# Fitting a minibinder to the exposed strand of an acetyltransferase

The target is an N-acetyltransferase family protein from Pseudomonadota, possibly one domain of a longer chain. The binder is a 64-residue minibinder. Every structure and every binding outcome here is a computational prediction, with no laboratory measurement behind it, so whether any of these designs really binds is unknown.

Target sequence: MGYAYAGPYRARPVYRWSVEDSIYVAPAAQRRGIGRALLDRLIVEAERGGFRQMIAIIGDSANVGSIELHRAAGFRLVGTFDNVGFKFGRWLDSVLMQRPLGTGATTAP

Starting binder sequence: SRRRVYLLVVPNPDDEGADPREVLREAIRQMREEGKEVPSVEEFSDEEIAEVGRAGMATPRLRR

A model of the two together, with the target as the first chain:
């Protein structure tokens, strides 16, 4: 199974024009373009909803597949918080990526 | 003002007989385990659940 999610970036009203995405593709469904199709559609829906920024927080820098998926969809790398998570017996980075939606910051909402 | 959540869910490509409700339930379970704010499967209409896998979409939605 695969899914794409976009929800509030942060709860405070000032952030209401930004969403955070997550993309998951189960191993049995990988390598079929499903992740890109889901992300492309999610972007279209968020743009239709009037949102102006999409943020991706990717759960480790070793997740090259997710990083490249987002880069190909127009996200830029913002930065990496090193070693902020701990799971599976190791420290994990948090990779931050961002892309504009619609007119982005060039017009008021 | 309501919060908006966009959720797209597809079954595995090799499992076209998958029950759309169960595919959606599993996706929601995983997202909640990761701390995402998503509706429970019971908050989706039968039509929204039927859309799982068709357009790659369960209808984004939040306010009742």
């Amino acid at each position: 199974m695969g899914y794409a999610y976009a929800g509030p970036y942060r709860a405070r009203p000032v952030y209401r024009w930004s969403v955070e995405d997550s993309i998951y593709v189960a191993p049995a469904a990988q390598r079929r373009g499903i992740g890109r199709a889901l992300l492309d559609r999610l972007i279209v829906e968020a743009e239709r909803g009037g949102f102006r920024q999409m943020i991706a927080i990717i759960g480790d820098s070793a997740n090259v597949g997710s990083i490249e998926l987002h880069r190909a969809a127009g996200f830029r790398l913002v930065g990496t918080f090193d070693n902020v998570g701990f799971k599976f017996g190791r420290w994990l980075d948090s990779v931050l990526m961002q892309r504009p939606l619609g007119t982005g910051a060039t017009t008021a909402p | 003002s309501r919060r908006r959540v966009y959720l797209l869910v597809v079954p595995n490509p090799d499992d076209e007989g998958a029950d759309p409700r169960e595919v959606l339930r599993e996706a929601i379970r995983q997202m909640r385990e990761e701390g995402k704010e998503v509706p429970s499967v019971e908050e989706f209409s039968d039509e929204e659940i039927a859309e799982v896998g068709r357009a790659g979409m369960a209808t984004p939605r939040l306010r009742r």

In the starting model, the binder's first strand pairs with a target strand. Binder Tyr6, Leu8 and Val10 make backbone hydrogen bonds with target Ala6, Ala4 and Gly2. The side chain of Leu8 reaches the target helix at Leu38, Arg41 and Leu42, where binder Met57 also sits, against Arg41 and Glu45.

The binder's first helix covers target Met1, Tyr3 and Tyr5 with Ala27 and Met31. Just beyond it, binder Lys36 forms a salt bridge with target Glu20, and the backbone of binder Glu37 bonds to target Tyr5. At the other end of the strand, binder Asn12 bonds to the backbone of target Met1, Pro13 rests on Ala29, Arg32 and Ile34, and Asp14 pairs with Arg32.

Each step below is compared with the template, meaning the best design so far.

## Step 1: Glu26 to Ile with Ala27 to Arg

Both residues are on the binder's first helix. Glu26 only grazes target Met1, while Ala27 lies against Met1 and Tyr3. The Glu26 to Ile and Ala27 to Arg change is predicted to hurt binding, so the template stays as it was. The modelled complex is too uncertain to read new contacts. Arginine is much bulkier than alanine and may not fit so close to the target, but the two changes cannot be separated.

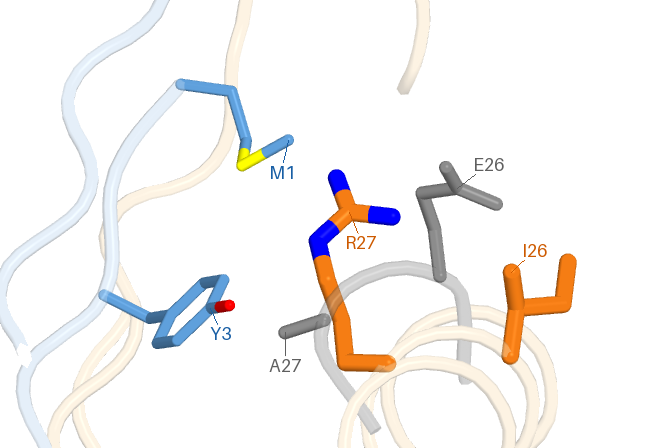
Binder Ala27 to Arg and Glu26 to Ile near target Met1 and Tyr3, with the old side chains in gray, the new ones in orange and the target's residues in blue. Only one of the repeated predictions is pictured each time, with dashes for its possible hydrogen bonds; the description keeps to bonds found in a majority of the models.

## Step 2: Met57 to Leu

Met57 is in a binder loop, against target Arg41 and Glu45. Scoring Met57 to Leu suggests essentially unchanged binding to the target, and the change is not kept. Leu57 touches Leu38 and Arg41 instead. One medium-sized greasy side chain replaces another, which probably explains the small effect.

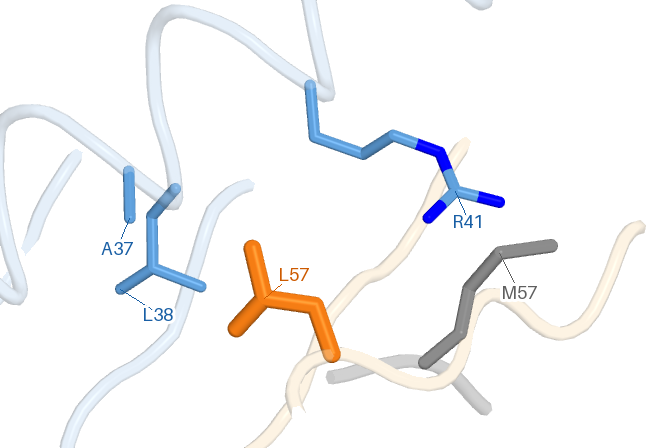
Binder Met57 to Leu beside target Ala37, Leu38 and Arg41, with the old binder laid onto the new pose.

## Step 3: Glu34 to Lys

Glu34, near the end of the first helix, makes only slight contact with target Tyr3. If Glu34 to Lys were made, binding of this binder to the target would probably be untouched; the template does not change. Lys34 makes the same slight contact. The charge reverses, but with so little touching the target here, that seems to matter little.

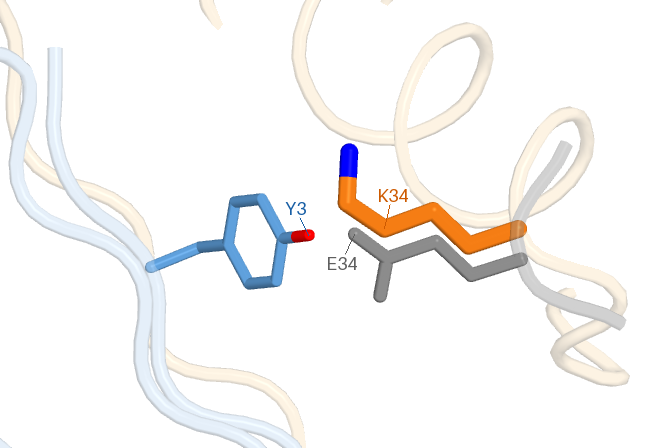
Binder Glu34 to Lys near target Tyr3.

## Step 4: Met31 to Ile

Met31 is on the face of the first helix that meets the target, against Tyr3 and Tyr5. Now, when it comes to Met31 to Ile, predicted binding to the target gets better, and Ile31 enters the template. It touches the same two tyrosines, and neighboring Gln30 now also rests on Tyr3. The more compact isoleucine probably suits this aromatic surface, though the contacts at position 31 itself do not show why.

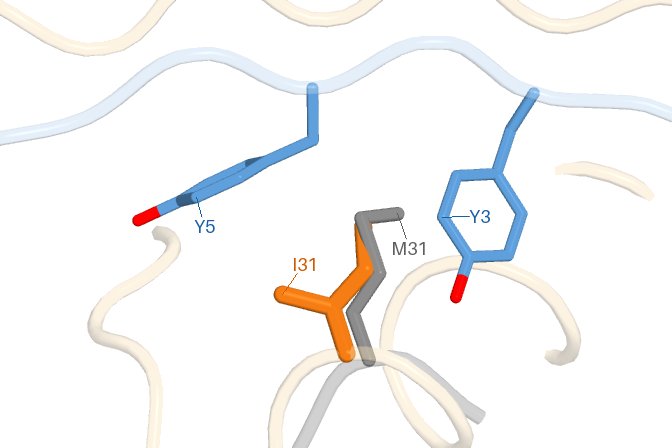
Binder Met31 to Ile against target Tyr3 and Tyr5.

## Step 5: Met57 to Phe

In the current template, the Met57 side chain has no lasting contact with the target. My guess is that Met57 to Phe leaves binding about unchanged, so methionine stays. Phe57 does settle against target Arg41. As with leucine earlier, a different hydrophobic side chain brings no predicted gain, which suggests that this loop position is tolerant of such swaps.

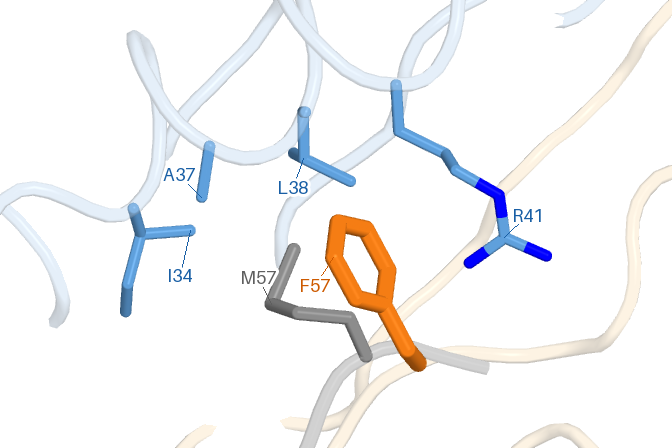
Binder Met57 to Phe near target Ile34, Ala37, Leu38 and Arg41.

## Step 6: Gln30 to Arg

Gln30 is on the first helix, resting on target Tyr3. The Gln30 to Arg change is predicted to help binding, and Arg30 joins Ile31 in the template. Arg30 keeps Tyr3 and adds both packing and a hydrogen bond with Tyr24. Binder Glu34 also gains a hydrogen bond to Tyr3, and Lys36 now lies against Glu20. The longer, polar arginine probably helps by reaching a second tyrosine.

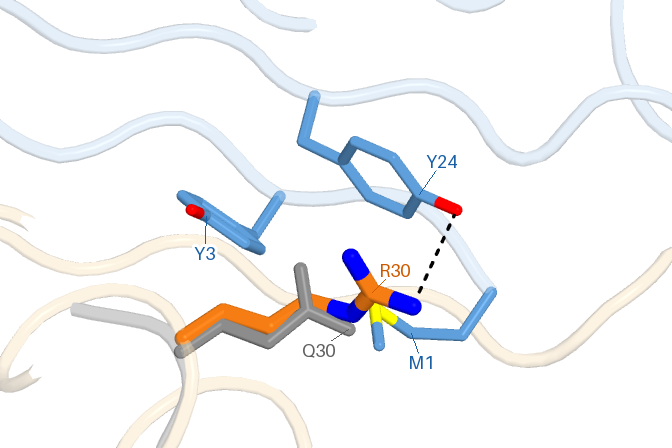
Binder Gln30 to Arg near target Met1, Tyr3 and Tyr24.

## Step 7: Leu7 to Ile with Asn12 to Glu

Leu7, on the pairing strand, lightly touches target Tyr3, Ala4 and Tyr5. Asn12, in the loop after that strand, bonds to the backbone of Met1. Scoring Leu7 to Ile with Asn12 to Glu suggests poorer binding to the target, and neither change is kept. Ile7 retains light contact with Ala4 and Tyr5, and Glu12 keeps the bond to Met1. However, binder Asp14 loses its salt bridge with target Arg32. A second acid so close by may disturb that pairing, but the pair of changes leaves the blame open.

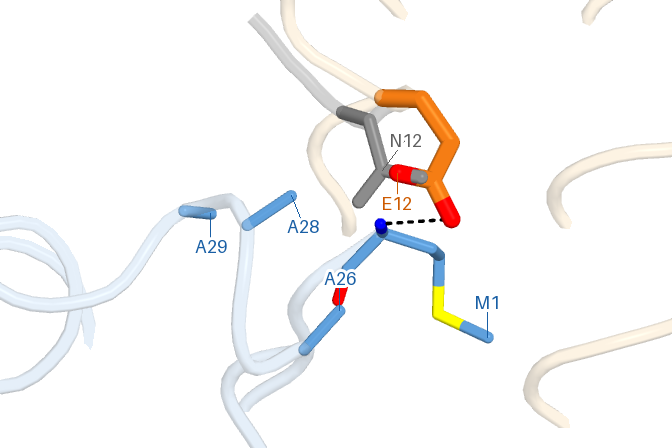
Binder Asn12 to Glu near target Met1, Ala26, Ala28 and Ala29.

## Step 8: Glu37 to Pro with Glu51 to Ala

Glu37 is in the loop after the first helix, and its backbone bonds to target Tyr5. Glu51, on the second helix, has no lasting target contact. If Glu37 to Pro and Glu51 to Ala were made, binding of this binder to the target would probably be improved; both enter the template. Pro37 keeps the backbone bond and adds contact with target Pro8, while Ala51 still touches nothing. The nonpolar proline may suit its new neighbor, but the gain belongs to the pair.

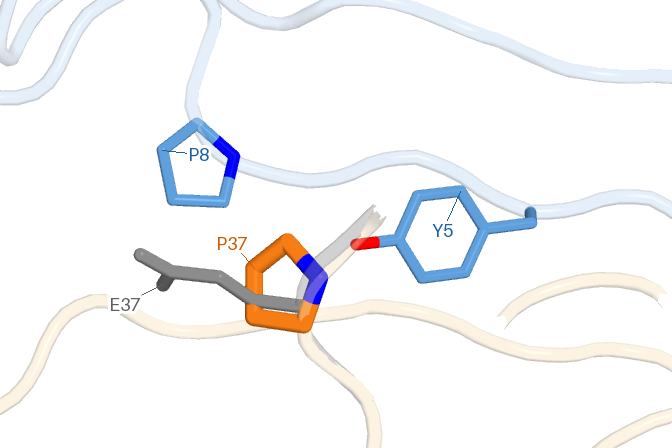
Binder Glu37 to Pro near target Tyr5 and Pro8.

## Step 9: Leu8 to Glu with Pro13 to Trp

Leu8 is at the center of the pairing strand, with its side chain against target Ala4, Leu38, Arg41 and Leu42. Pro13 rests on Ala29, Arg32 and Ile34. Now, when it comes to Leu8 to Glu with Pro13 to Trp, predicted binding to the target gets much worse, and the template stands. Glu8 keeps the backbone pairing and gains a salt bridge with Arg41, but loses contact with Ala4 and Leu42. Trp13 no longer reaches Ile34. A charged group among leucines is a likely part of the cost, although the tryptophan may share it.

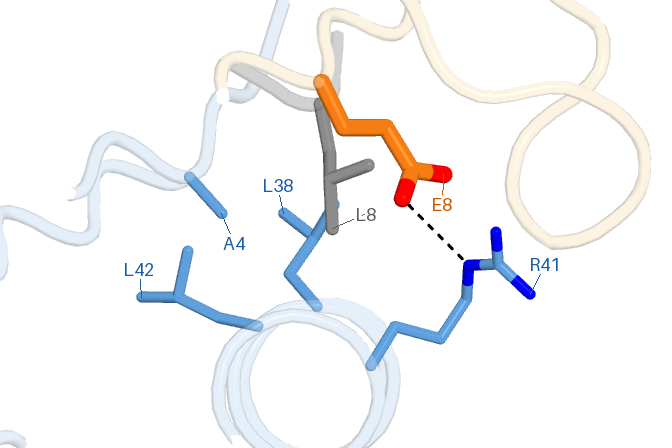
Binder Leu8 to Glu near target Ala4, Leu38, Arg41 and Leu42.

## Step 10: Lys36 to Phe

Lys36, in the loop after the first helix, touches target Tyr5, Glu20 and Ser22 and forms a salt bridge with Glu20. My guess is that Lys36 to Phe weakens binding severely, so lysine stays. Phe36 sits on Tyr5 and Gly7 but loses Glu20 and Ser22, and the backbone bond from binder Pro37 to Tyr5 goes too. Phenylalanine has no charge to offer Glu20, which probably accounts for part of the loss.

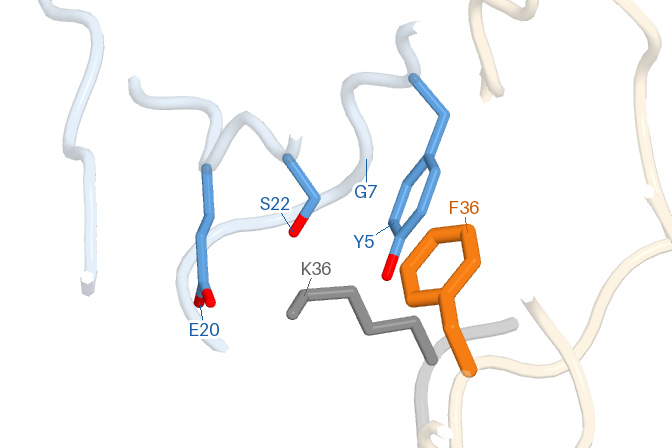
Binder Lys36 to Phe near target Tyr5, Gly7, Glu20 and Ser22.

## Step 11: Ile31 to Lys

Ile31, carried in the template since step 4, lies against target Tyr3 and Tyr5. The Ile31 to Lys change is predicted to hurt binding badly, and isoleucine remains. The model gives no trustworthy placement from which to read new contacts. A charged side chain probably fits poorly where both methionine and isoleucine could rest on the tyrosines.

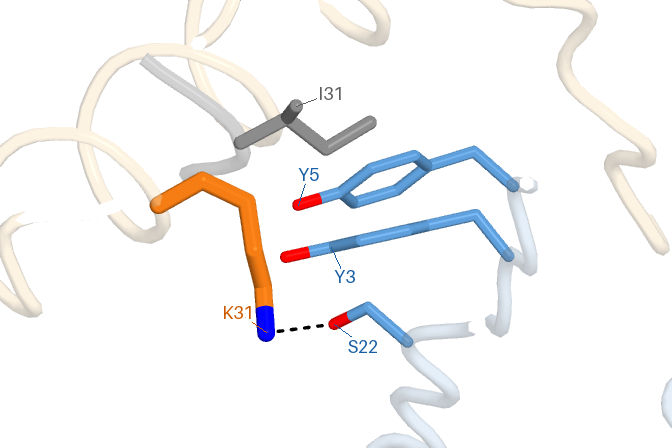
Binder Ile31 to Lys near target Tyr3, Tyr5 and Ser22.

## Step 12: Arg30 to Pro with Glu33 to Asp

Arg30 rests on target Tyr3 and Tyr24. Glu33, also on the first helix, has no lasting target contact. Scoring Arg30 to Pro with Glu33 to Asp suggests poorer binding to the target, so both original residues stay. Pro30 still touches Tyr3 but not Tyr24, and binder Glu34 loses its hydrogen bonds to Tyr3 and Ser22. Proline is too short to replace arginine's reach, a plausible reason, though Asp33 came along with it.

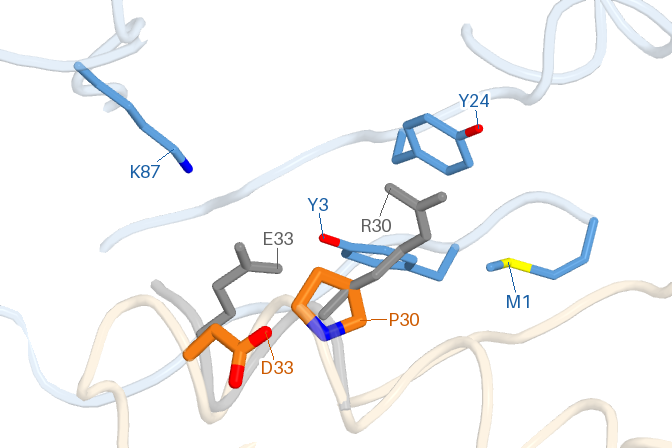
Binder Arg30 to Pro and Glu33 to Asp near target Met1, Tyr3, Tyr24 and Lys87.

## Step 13: Leu7 to Met

Leu7 on the pairing strand rests against target Tyr3. If Leu7 to Met were made, binding of this binder to the target would probably be compromised, and leucine stays. Met7 makes only light contact with Ala4 and Tyr5. Binder Tyr6 loses Ala6 and Phe51, while Leu62 and Arg64 near the chain's end gain contacts. The longer methionine may fit less neatly here, but the mixed contacts do not settle it.

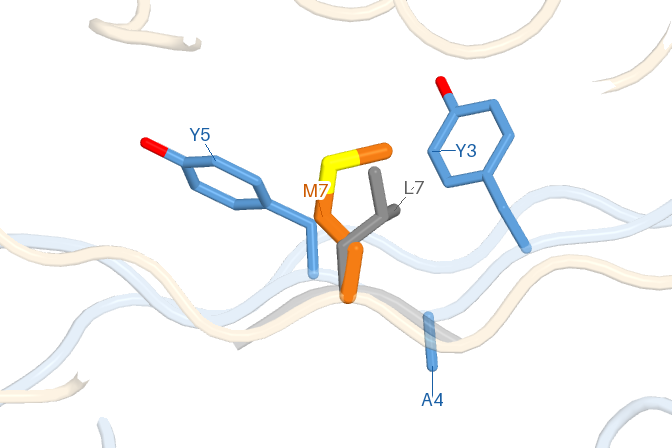
Binder Leu7 to Met near target Tyr3, Ala4 and Tyr5.

## Step 14: Arg4 to Gln

Arg4, in the loop before the pairing strand, lightly brushes target Ala6, Gly7, Pro8 and Gly49. Now, when it comes to Arg4 to Gln, predicted binding to the target gets worse, and arginine is retained. Gln4 actually gains a firmer contact, with Phe51. The contacts therefore do not explain the result.

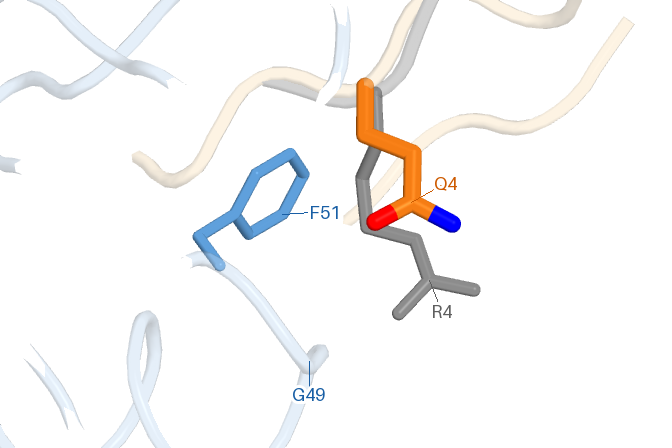
Binder Arg4 to Gln near target Gly49 and Phe51.

## Step 15: Val5 to Ala

Val5, just before the pairing strand, lies against target Tyr5. My guess is that Val5 to Ala weakens binding, so valine stays. Ala5 still touches Tyr5, but binder Leu8 loses Leu38, Lys36 loses Ser22 and Val38 loses Tyr5. The smaller alanine probably covers the tyrosine less well.

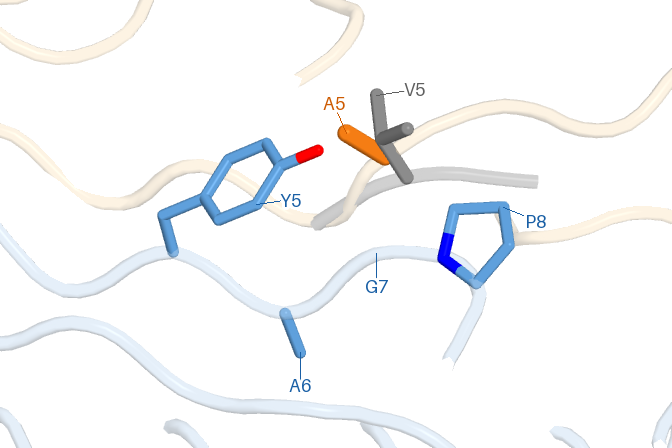
Binder Val5 to Ala near target Tyr5, Ala6, Gly7 and Pro8.

## Step 16: Asn12 to Val with Pro37 to Tyr

Asn12 bonds to the backbone of target Met1. Pro37 touches Pro8 while its backbone bonds to Tyr5. The Asn12 to Val and Pro37 to Tyr change is predicted to hurt binding badly, and the template keeps both residues. Val12 rests on Met1 and Ala29 without the hydrogen bond, which a nonpolar side chain cannot make. Tyr37 keeps its predecessor's contacts, but binder Pro13 loses Ala29 and Arg32. The lost bond may contribute, though the shares cannot be divided.

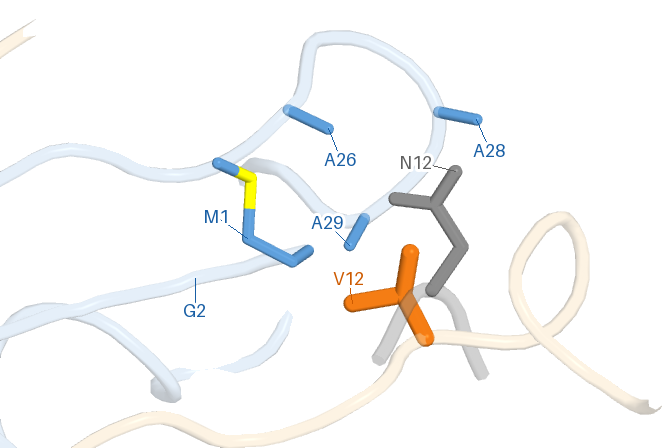
Binder Asn12 to Val near target Met1, Gly2, Ala26, Ala28 and Ala29.

## Step 17: Leu7 to Ile

Leu7 again starts against target Tyr3, and this time it changes alone. Scoring Leu7 to Ile suggests better binding to the target, and Ile7 enters the template. It makes only light contact with Ala4 and Tyr5, much as Met7 did, so local contacts do not explain the gain. Elsewhere, binder Val9 gains Met1 and Met57 gains Leu42, while Leu8 loses Ala4 and Leu42.

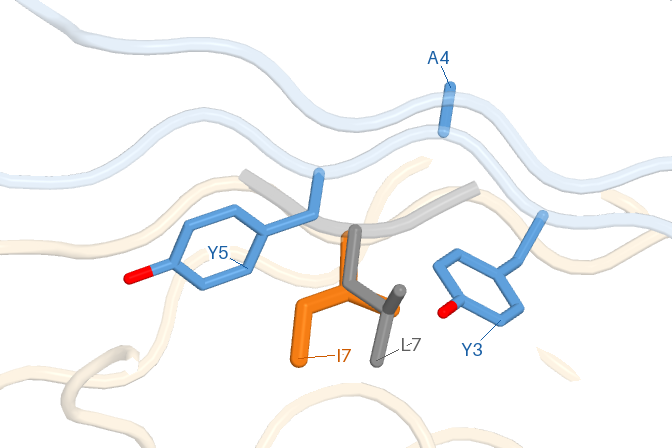
Binder Leu7 to Ile near target Tyr3, Ala4 and Tyr5.

## Step 18: Lys36 to Arg

Lys36 touches target Tyr5, Glu20 and Ser22, with its salt bridge to Glu20. If Lys36 to Arg were made, binding of this binder to the target would probably be badly compromised, so lysine stays. Arg36 keeps Tyr5 and the salt bridge but loses Ser22, and the backbone bond from binder Ala55 to target Arg41 disappears. Positive charge alone is evidently not enough in the model; the bulkier arginine may fit less well.

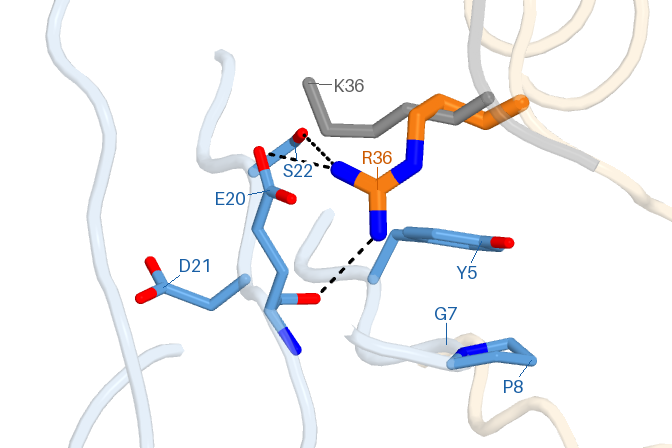
Binder Lys36 to Arg near target Tyr5, Gly7, Pro8, Glu20, Asp21 and Ser22.

## The final design

The best design is the template from step 17, carrying Met31 to Ile, Gln30 to Arg, Glu37 to Pro, Glu51 to Ala and Leu7 to Ile. Its predicted binding is far better than the starting design's, and its modelled interface is confident.

Final binder sequence: SRRRVYILVVPNPDDEGADPREVLREAIRRIREEGKPVPSVEEFSDEEIAAVGRAGMATPRLRR

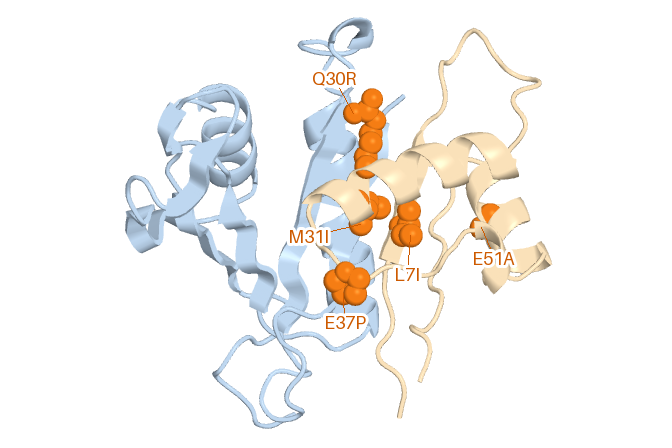
The whole final complex, with the target in pale blue, the binder in pale orange and the side chains that differ from the start as orange spheres.

## What this target wants from a binder

The predictions favor a strand that pairs with target Gly2, Ala4 and Ala6, with a hydrophobic residue at binder position 8 facing Leu38 and Arg41. Glutamate there looks costly even with a salt bridge, though it was tried only alongside Trp13. At position 7, isoleucine is favored over leucine, and methionine is disfavored. Valine is preferred to alanine at position 5.

On the first helix, position 31 wants a compact hydrophobic side chain against Tyr3 and Tyr5, and lysine should be avoided. Position 30 favors a long polar arginine that reaches Tyr24. Proline there looks poor, with the doubt that Asp33 accompanied it.

Position 36 is exacting: lysine is favored beside Glu20 and Ser22, and neither an aromatic residue nor arginine replaces it. Proline at position 37 is promising but was never tested apart from Ala51. Asparagine at position 12 is the safer choice, since both replacements coincided with losses, although each came with another change. Arginine is favored at position 4 for reasons the contacts leave unclear. Position 57 accepts methionine, leucine or phenylalanine about equally, so effort is better spent elsewhere.